# Antibody substitutions against a Neptuniibacter STAS domain-containing protein

The target, a STAS domain-containing protein from unclassified Neptuniibacter: MMDANSVLAMPEELSIANVTEWQQKLGNYLNSVDSVVLDGAQLSRVDTAALQLLTAFCLKAQNLQKSVEWKNPSDSLVKTACQLGLEKTLSLKND

The starting antibody Fv, with heavy chain (HC) and light chain (LC) each numbered sequentially: VH: QVQLLESGAVLARPGTSVKISCKASGFTFRLYSDHWVKQRPGQGLEWIGGNMPALGLTMYDPKFQGRVTITADTSTSTVFMELSSLRSEDTAVYYCARFDVTKGMYWGQGTLVTVSS VL: DIQMTQSPSSLSASVGDRVTITCKASQDIGGFLSWYQQKPEKAPKSLIYYTDILVDGVPSRFSGSGSGTDYTLTISSLQPEDFATYYCLQSFSSPWTFGGGTKVEIK

The predicted pose of the binder on its target:
């Protein structure tokens, strides 16, 4: 059980193969913390389902007025988010 | 503001092809997918297929037996659906739709295709 | 293919009623479910995506819930403009599949 200050470690790959598992993990995490911190140190591979899951998660956190921060986002994740116009939505770029 | 504008109604013969266009305007995000949805008179909605241009990904419902082709011209912000070997059961309204991952689904006005001998 | 069983297929209700429409997926769809409203001779209108995120401009009387295989659209106080047919759509796995629709009629 996670406490209000815990960091959620993201997997090396987030994709259609594991998105239902991670929907549950992200949902449980969101309900257990006051602010979201995602550790992207290992996260290097995402597909369309992963990007949609992360987008839905960040939008839900925003609706709950919970901040989202990334620890160690990979350069590739940040670049992909920027190329797709998702950098602000995913909290991968300051305003 | 966002808009999807479809090409006009079509009257076609069985065995021929139809190509419908859908022009998108006002969209600012690059992660989206475009979809085609069929609705026969008095019937529900049926997904035909979709395309995500940023990832070069196209998906089809196998029920169309390879008769459908979805393409896009990103320079004109237009997506197309071509349906070949038309049958009477292809008479329907065809909607284009764009799923924006941050805003949800936007819909075109629909294109009536009538297949008659 | 993921089958979406939508129920009821039709219902009669009065203005002010609470209306609940359900969709059951044949497998876990991870919250990749959206809801649409359609009036006769009109294009569908998007209400909710990702289970419970309300589309901008949609009245707050509409809400979504669910997880796994079971999902629900709720209209907390039915208004005259809400008489329409409602559809769910799973967007988890190709081919994407709609529910059969629920026609909401005046009692």
């Amino acid at each position: 059980m996670m406490d209000a200050n815990s960091v959620l470690a993201m997997p090396e790959e987030l994709s259609i193969a594991n998105v239902t598992e991670w929907q549950q993990k992200l949902g449980n995490y969101l309900n257990s913390v006051d602010s979201v911190v995602l550790d992207g140190a290992q996260l290097s591979r995402v597909d369309t389902a992963a990007l949609q899951l992360l987008t839905a998660f960040c939008l839900k956190a925003q609706n709950l007025q919970k901040s989202v921060e990334w620890k160690n986002p990979s350069d590739s994740l940040v670049k992909t988010a920027c190329q797709l116009g998702l950098e602000k939505t995913l909290s991968l770029k300051n305003d | 503001q966002v808009q999807l504008l479809e090409s006009g109604a079509v009257l076609a013969r069985p065995g021929t092809s139809v190509k419908i266009s859908c022009k998108a305007s006002g969209f600012t995000f690059r992660l989206y997918s475009d979809h085609w949805v069929k609705q026969r008179p008095g019937q529900g909605l049926e997904w035909i297929g979709g395309n995500m241009p940023a990832l070069g990904l196209t998906m089809y419902d196998p029920k169309f037996q390879g008769r459908v082709t979805i393409t896009a011209d990103t320079s004109t912000s237009t997506v197309f659906m071509e349906l070949s070997s038309l049958r009477s059961e292809d008479t329907a309204v065809y909607y284009c739709a764009r799923f924006d991952v941050t805003k949800g689904m936007y819909w075109g006005q629909g294109t009536l295709v009538t297949v008659s001998s | 293919d993921i089958q979406m069983t939508q129920s009821p297929s039709s219902l009669s209700a009065s203005v002010g009623d609470r209306v609940t429409i359900t969709c059951k997926a044949s497998q876990d769809i991870g919250g990749f479910l959206s809801w649409y409203q359609q009036k006769p001779e009109k294009a569908p209108k998007s209400l909710i995506y990702y289970t419970d995120i309300l589309v901008d401009g949609v009245p707050s009387r509409f809400s979504g819930s669910g997880s796994g295989t079971d999902y629900t659209l709720t209209i907390s106080s039915l208004q005259p403009e809400d008489f329409a047919t409602y559809y769910c759509l799973q967007s988890f796995s190709s081919p994407w599949t709609f529910g059969g629709g629920t026609k909401v009629e005046i009692k």

All structures here are predicted, and the effect of each substitution is inferred from those models rather than measured.

1. What happens when HC M52F, HC M105A, LC I29V and LC S94P are made together? HC M52 rests against target T48, while the other three have no consistent contact with the target. The design ranks far worse than the start. The model cannot place it reliably on the target, so there are no new contacts to read and no one substitution can be blamed.

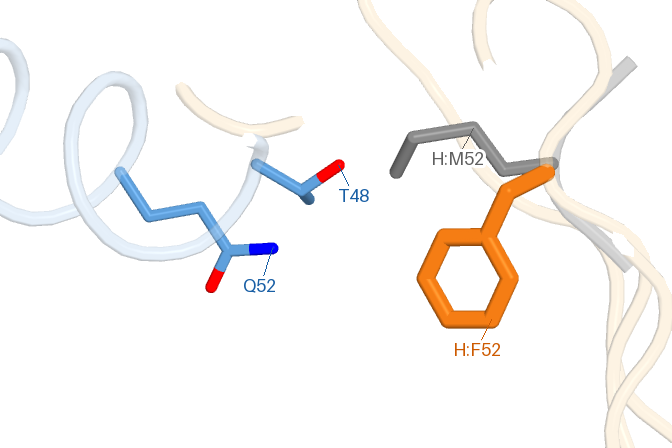
HC M52F overlaid on the earlier pose near target T48 and Q52, with the old side chain gray, the new one orange and target residues blue, as in every close-up. Each close-up shows one of several predicted models, with close polar atoms joined by dashes; the text counts only contacts that most of the models share.

2. How does the pair HC R30Q and LC Y49P fare? HC R30 hydrogen-bonds to the backbone of target Q83 and lies against L84, and the framework residue LC Y49 contacts target L59. The calculation strongly disfavors the pair and yields no dependable complex. Glutamine has less reach than arginine, and proline both removes a ring contact and constrains the backbone, so either could be responsible.

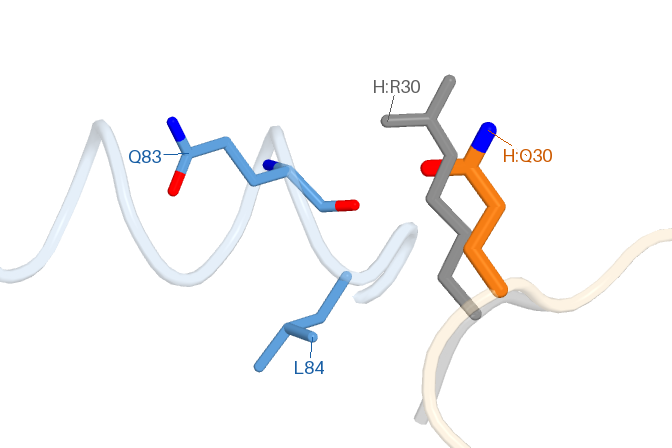
HC R30Q overlaid on the earlier pose, with target Q83 and L84.

3. What does LC G31D do on its own? This CDR-L1 glycine makes no regular contact with the target. Computed binding goes down sharply, and the pose becomes uncertain. The contacts do not explain this, though the loop may need glycine's flexibility or small size.

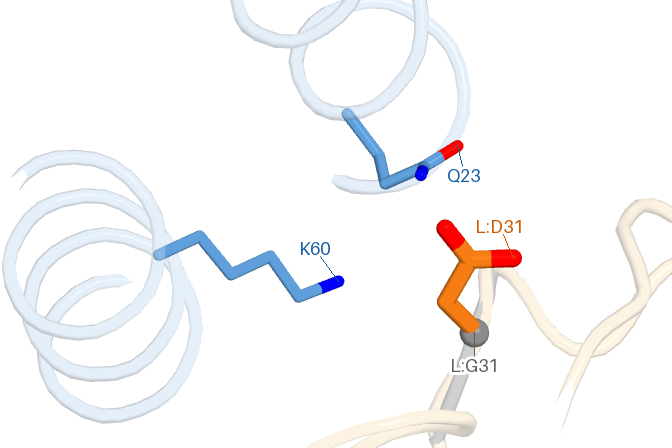
LC G31D overlaid on the earlier pose, with target Q23 and K60.

4. What is the effect of HC T102N? This CDR-H3 threonine just grazes target T55, L59, L86 and T89. The modelled interaction gets much weaker, with no trustworthy pose. Asparagine is more polar and lacks threonine's branching next to the backbone, which may suit a spot beside two leucines poorly.

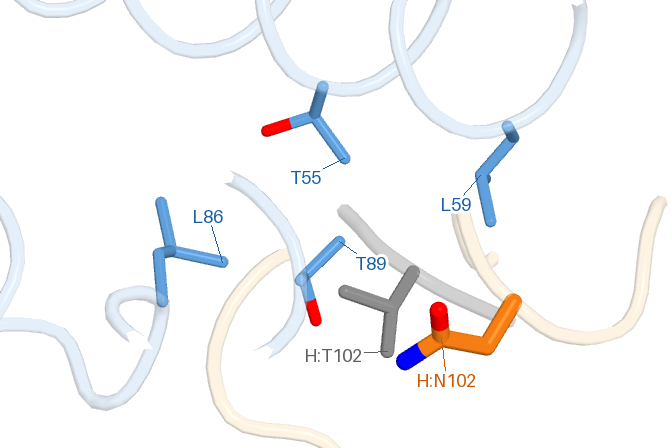
HC T102N with target T55, L59, L86 and T89.

5. Where do HC V101L, LC G30A, LC Y49F and LC Y50K lead? HC V101 contacts target Q52, LC G30 brushes target T20 and Q23, and LC Y49 meets target L59. LC Y50 lies over target Q52 and A56 and has a backbone hydrogen bond with K60. This design ranks far worse and cannot be placed with confidence. Trading the LC Y50 ring for a flexible, charged lysine is the most drastic change, but its share is not isolated.

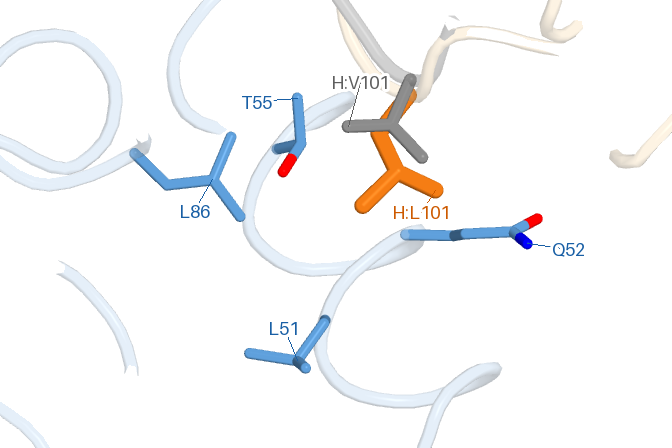
HC V101L overlaid on the earlier pose, with target L51, Q52, T55 and L86.

6. What comes of combining HC L31K with HC T102Y? HC L31 sits against target L51 and L84, and HC T102 is at the edge of target T55, L59, L86 and T89. The pair is expected to reduce affinity greatly, and the model settles on no pose. Lysine would bring a charge to a leucine patch, and tyrosine may be too large for the threonine's place.

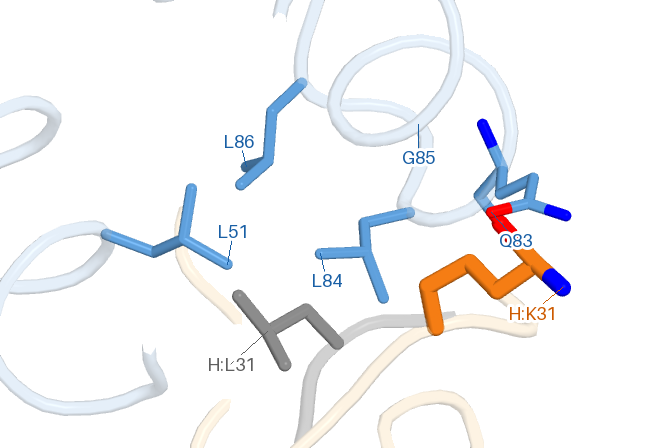
HC L31K with target L51, Q83, L84, G85 and L86.

7. How does the calculation treat HC F29T, LC F32S, LC Y50I and LC D52E? HC F29 touches target G85, LC F32 covers target V19 and Q52, and LC Y50 meets target Q52, A56 and K60. LC D52 forms a salt bridge with that same K60. The set is heavily disfavored, leaving the complex unresolved. Three aromatic rings go at once, so lost contact surface is a plausible cause, and the longer acid cannot be judged separately.

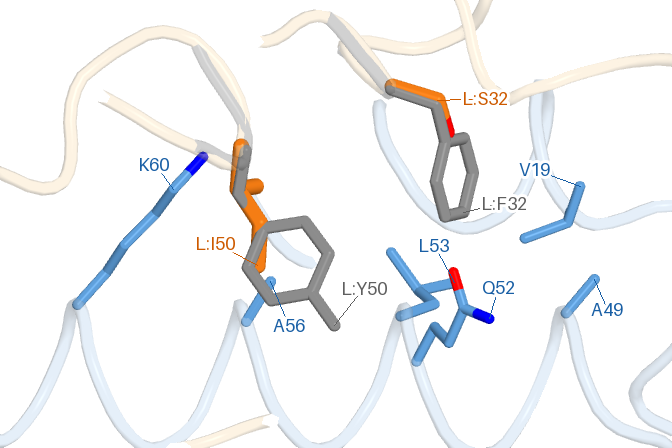
LC Y50I and LC F32S overlaid on the earlier pose, with target V19, A49, Q52, L53, A56 and K60.

8. What does LC G30S change? The glycine only skims target T20 and Q23. Computed binding stays about level, and the start remains the running best. The serine hydrogen-bonds to target T20, but LC F32 loses target V19 and LC F92 loses target T20. A small side chain seems to fit here, with the new bond perhaps offset by the lost packing.

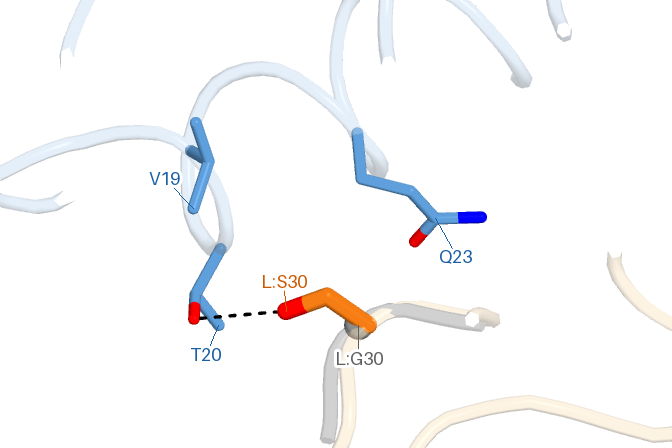
LC G30S with target V19, T20 and Q23.

9. What follows from LC F32V alone? The phenylalanine lies across target V19 and Q52. The modelled interaction weakens greatly, and no reliable pose remains. Valine is also hydrophobic, so this position probably needs the reach and flat face of the ring as well.

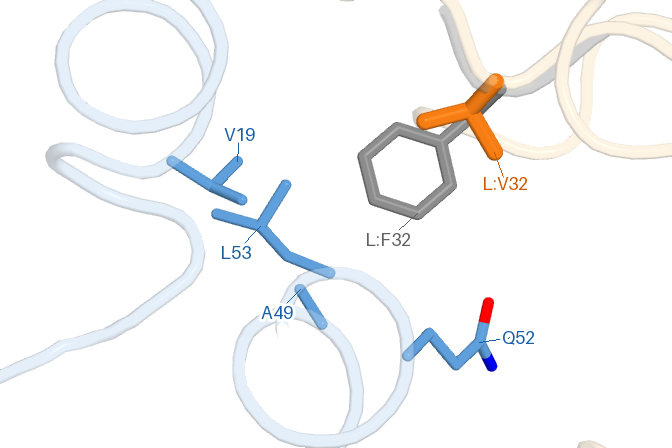
LC F32V overlaid on the earlier pose, with target V19, A49, Q52 and L53.

10. How do HC L55Y, LC F32Q, LC Y50W and LC D52E perform together? HC L55 contacts target T48, LC F32 meets target V19 and Q52, LC Y50 meets target Q52, A56 and K60, and LC D52 pairs with target K60. The design ranks far below the running best, without a credible pose. Losing the LC F32 ring could be enough, as in design 9, so this says little about the other three.

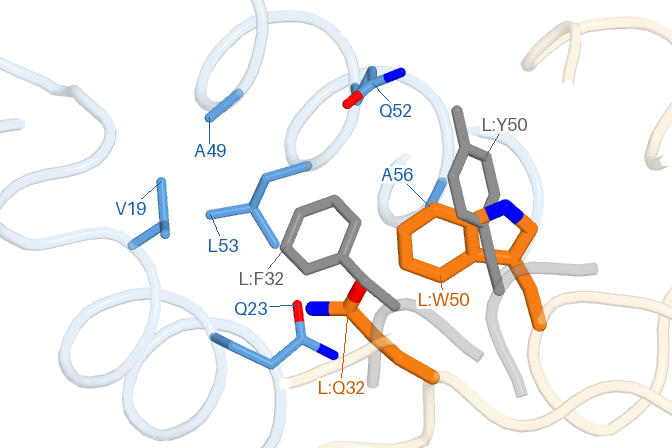
LC Y50W and LC F32Q with target V19, Q23, A49, Q52, L53 and A56.

11. What results from HC L31F with LC G30A? The leucine rests on target L51 and L84, and the glycine lightly touches target T20 and Q23. Computed binding goes up, and this design becomes the running best. HC F31 now lies against target T48 and L84, LC A30 meets target V19 and T20, and LC Y50 gains a hydrogen bond to target Q52. Meanwhile HC R30 loses its bond to target Q83, LC F32 loses target V19, and LC Y49 loses target L59. Both substitutions add nonpolar surface, which probably outweighs those losses, though neither can be credited alone.

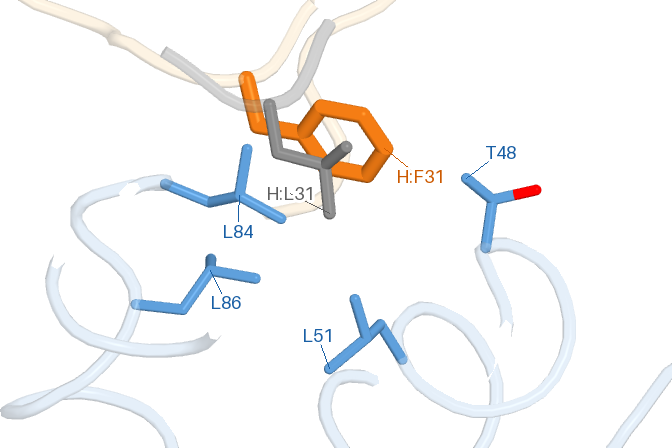
HC L31F with target T48, L51, L84 and L86.

12. What do HC V101Q and LC Y50V do to the new running best? Both old residues lean on target Q52, and LC Y50 also hydrogen-bonds to it and covers target A56. The calculation disfavors the pair by a wide margin and gives no firm pose. Two contacts with target Q52 are altered together, and valine can supply neither tyrosine's ring nor its hydroxyl.

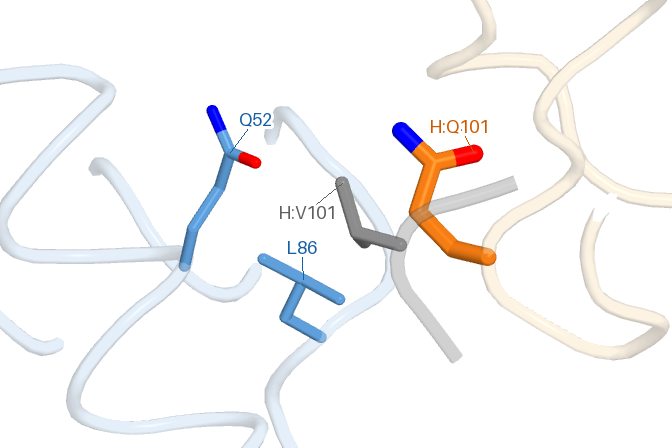
HC V101Q overlaid on the earlier pose, with target Q52 and L86.

13. What is the result of HC M52D by itself? In the running best, this CDR-H2 methionine has no persistent target contact. The substitution is expected to reduce affinity severely, and the placement becomes unreliable. The contacts offer no explanation, although a short, charged side chain might unsettle the loop in this sequence.

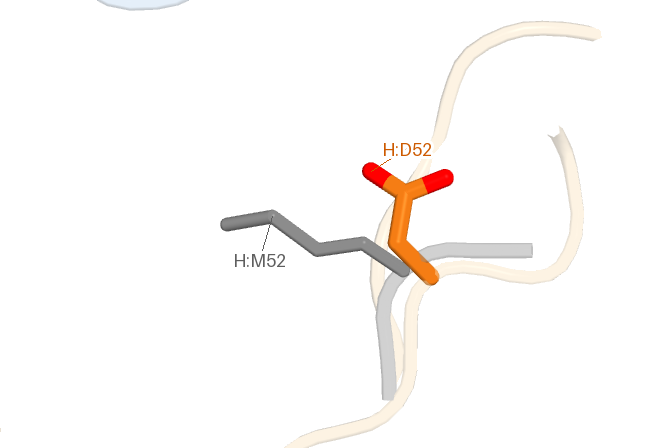
HC M52D overlaid on the earlier pose, with no target residue close enough to draw.

14. How does HC A54I fare? The CDR-H2 alanine only just reaches target L84. The modelled interaction gets much stronger, making this the running best. Isoleucine sits firmly against target L84, while HC F29 gains contacts with target G85 and L86 and LC Y49 regains target L59. The gain belongs to this single substitution, probably because the larger hydrophobic side chain fills space beside the leucine that alanine leaves open.

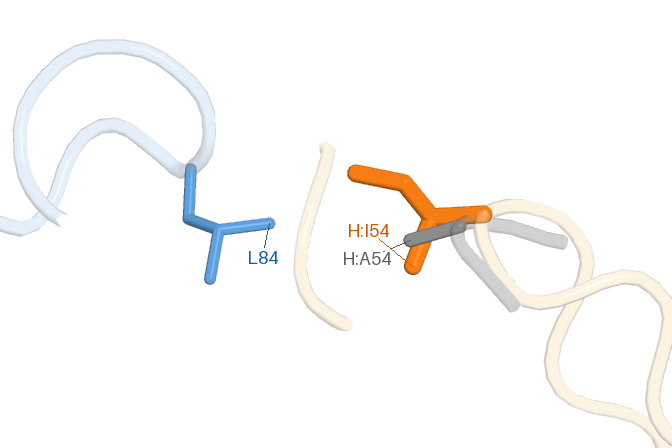
HC A54I with target L84.

15. What happens with HC F29Y, HC R30K, LC G31R and LC Y49L? HC F29 contacts target G85 and L86, HC R30 grazes target Q83, LC G31 brushes target Q23, and LC Y49 rests on target L59. Computed binding falls steeply, and the model finds no convincing arrangement. Replacing LC G31 is also costly in design 3, which makes it a suspect, but the other three may contribute.

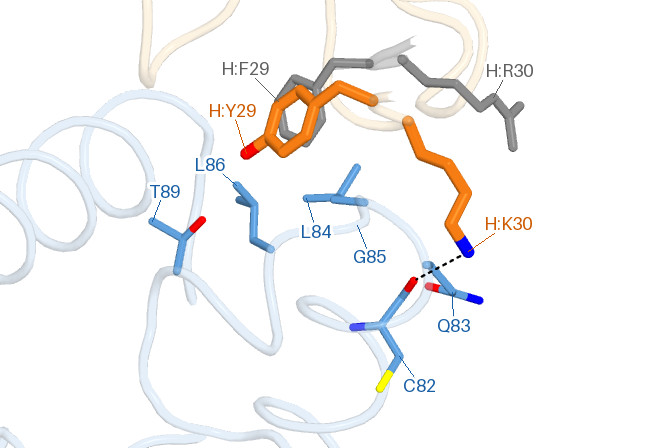
HC F29Y and HC R30K with target C82, Q83, L84, G85, L86 and T89.

16. What is the combined effect of HC M52D, HC T102V, LC I53L and LC F92L? HC M52 has no lasting target contact, and HC T102 skims target T55, L59, L86 and T89. LC I53 lies on target A56 and L59, and LC F92 on target I16, V19 and T20. The design ranks better and becomes the running best. HC D52 hydrogen-bonds to target T48, HC P53 and HC I54 also close on that threonine, and HC V101 reaches target T55. HC V102 keeps the same light contacts, LC L53 meets target L59 and K60, and LC L92 retains only target I16. LC Y49 loses target L59, and LC Y50 loses its bond to target Q52. A closer fit around target T48 may explain the gain, but no substitution is isolated. Because HC M52D is strongly disfavored in design 13, its effect appears to depend on context, perhaps on HC I54 or the accompanying changes.

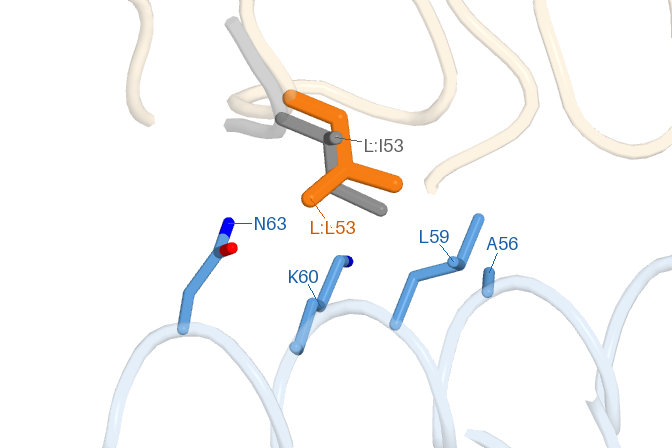
LC I53L with target A56, L59, K60 and N63.

17. What does HC I54L do? The isoleucine contacts target T48 and L84. The ranking is essentially unchanged, so isoleucine stays. Leucine meets target D47 and T48 instead, apparently exchanging one contact for another. Hydrophobic bulk may matter more here than the exact branching.

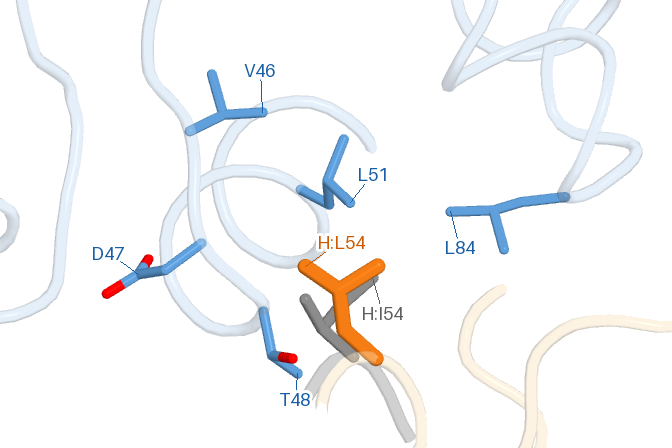
HC I54L with target V46, D47, T48, L51 and L84.

Design 16 is the overall best, ranking far better than the start with a confidently predicted interface. It carries HC L31F, M52D, A54I and T102V, and LC G30A, I53L and F92L.

Its sequence is: VH: QVQLLESGAVLARPGTSVKISCKASGFTFRFYSDHWVKQRPGQGLEWIGGNDPILGLTMYDPKFQGRVTITADTSTSTVFMELSSLRSEDTAVYYCARFDVVKGMYWGQGTLVTVSS VL: DIQMTQSPSSLSASVGDRVTITCKASQDIAGFLSWYQQKPEKAPKSLIYYTDLLVDGVPSRFSGSGSGTDYTLTISSLQPEDFATYYCLQSLSSPWTFGGGTKVEIK

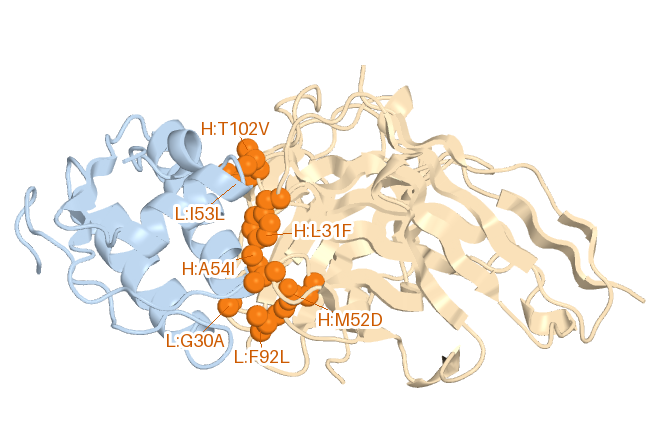
The whole final complex, with the target pale blue, the binder pale orange and side chains that differ from the start as orange spheres.

The predictions favor hydrophobic bulk against the target patch formed by T48, L51, L84 and L86. In the final model HC F31 spans all four, and isoleucine or leucine at HC 54 serves about equally, with the step up from alanine being the clearest single gain. At the rim, HC R30 hydrogen-bonds to the backbone of target C82 and HC D52 to target T48, though that aspartate is favored only in combination.

Along the target helix from A49 to K60, the models favor keeping the rings of LC F32, over target A49 and Q52, and LC Y50, over target Q52 and A56. The evidence is direct for LC F32, whereas LC Y50 is only ever replaced alongside other residues. HC V101 and LC L53 add nonpolar contacts, and LC D52 supplies a negative charge for target K60. Near target I16, V19 and T20, the final model uses LC L92, LC D28 and a small residue, alanine, at LC 30.

The calculations argue against shrinking LC F32, replacing LC G31, or putting asparagine at HC 102, where the compact, branched threonine and valine are tolerated. Less certainly, they also argue against a charge at HC 31, beside the target's leucines.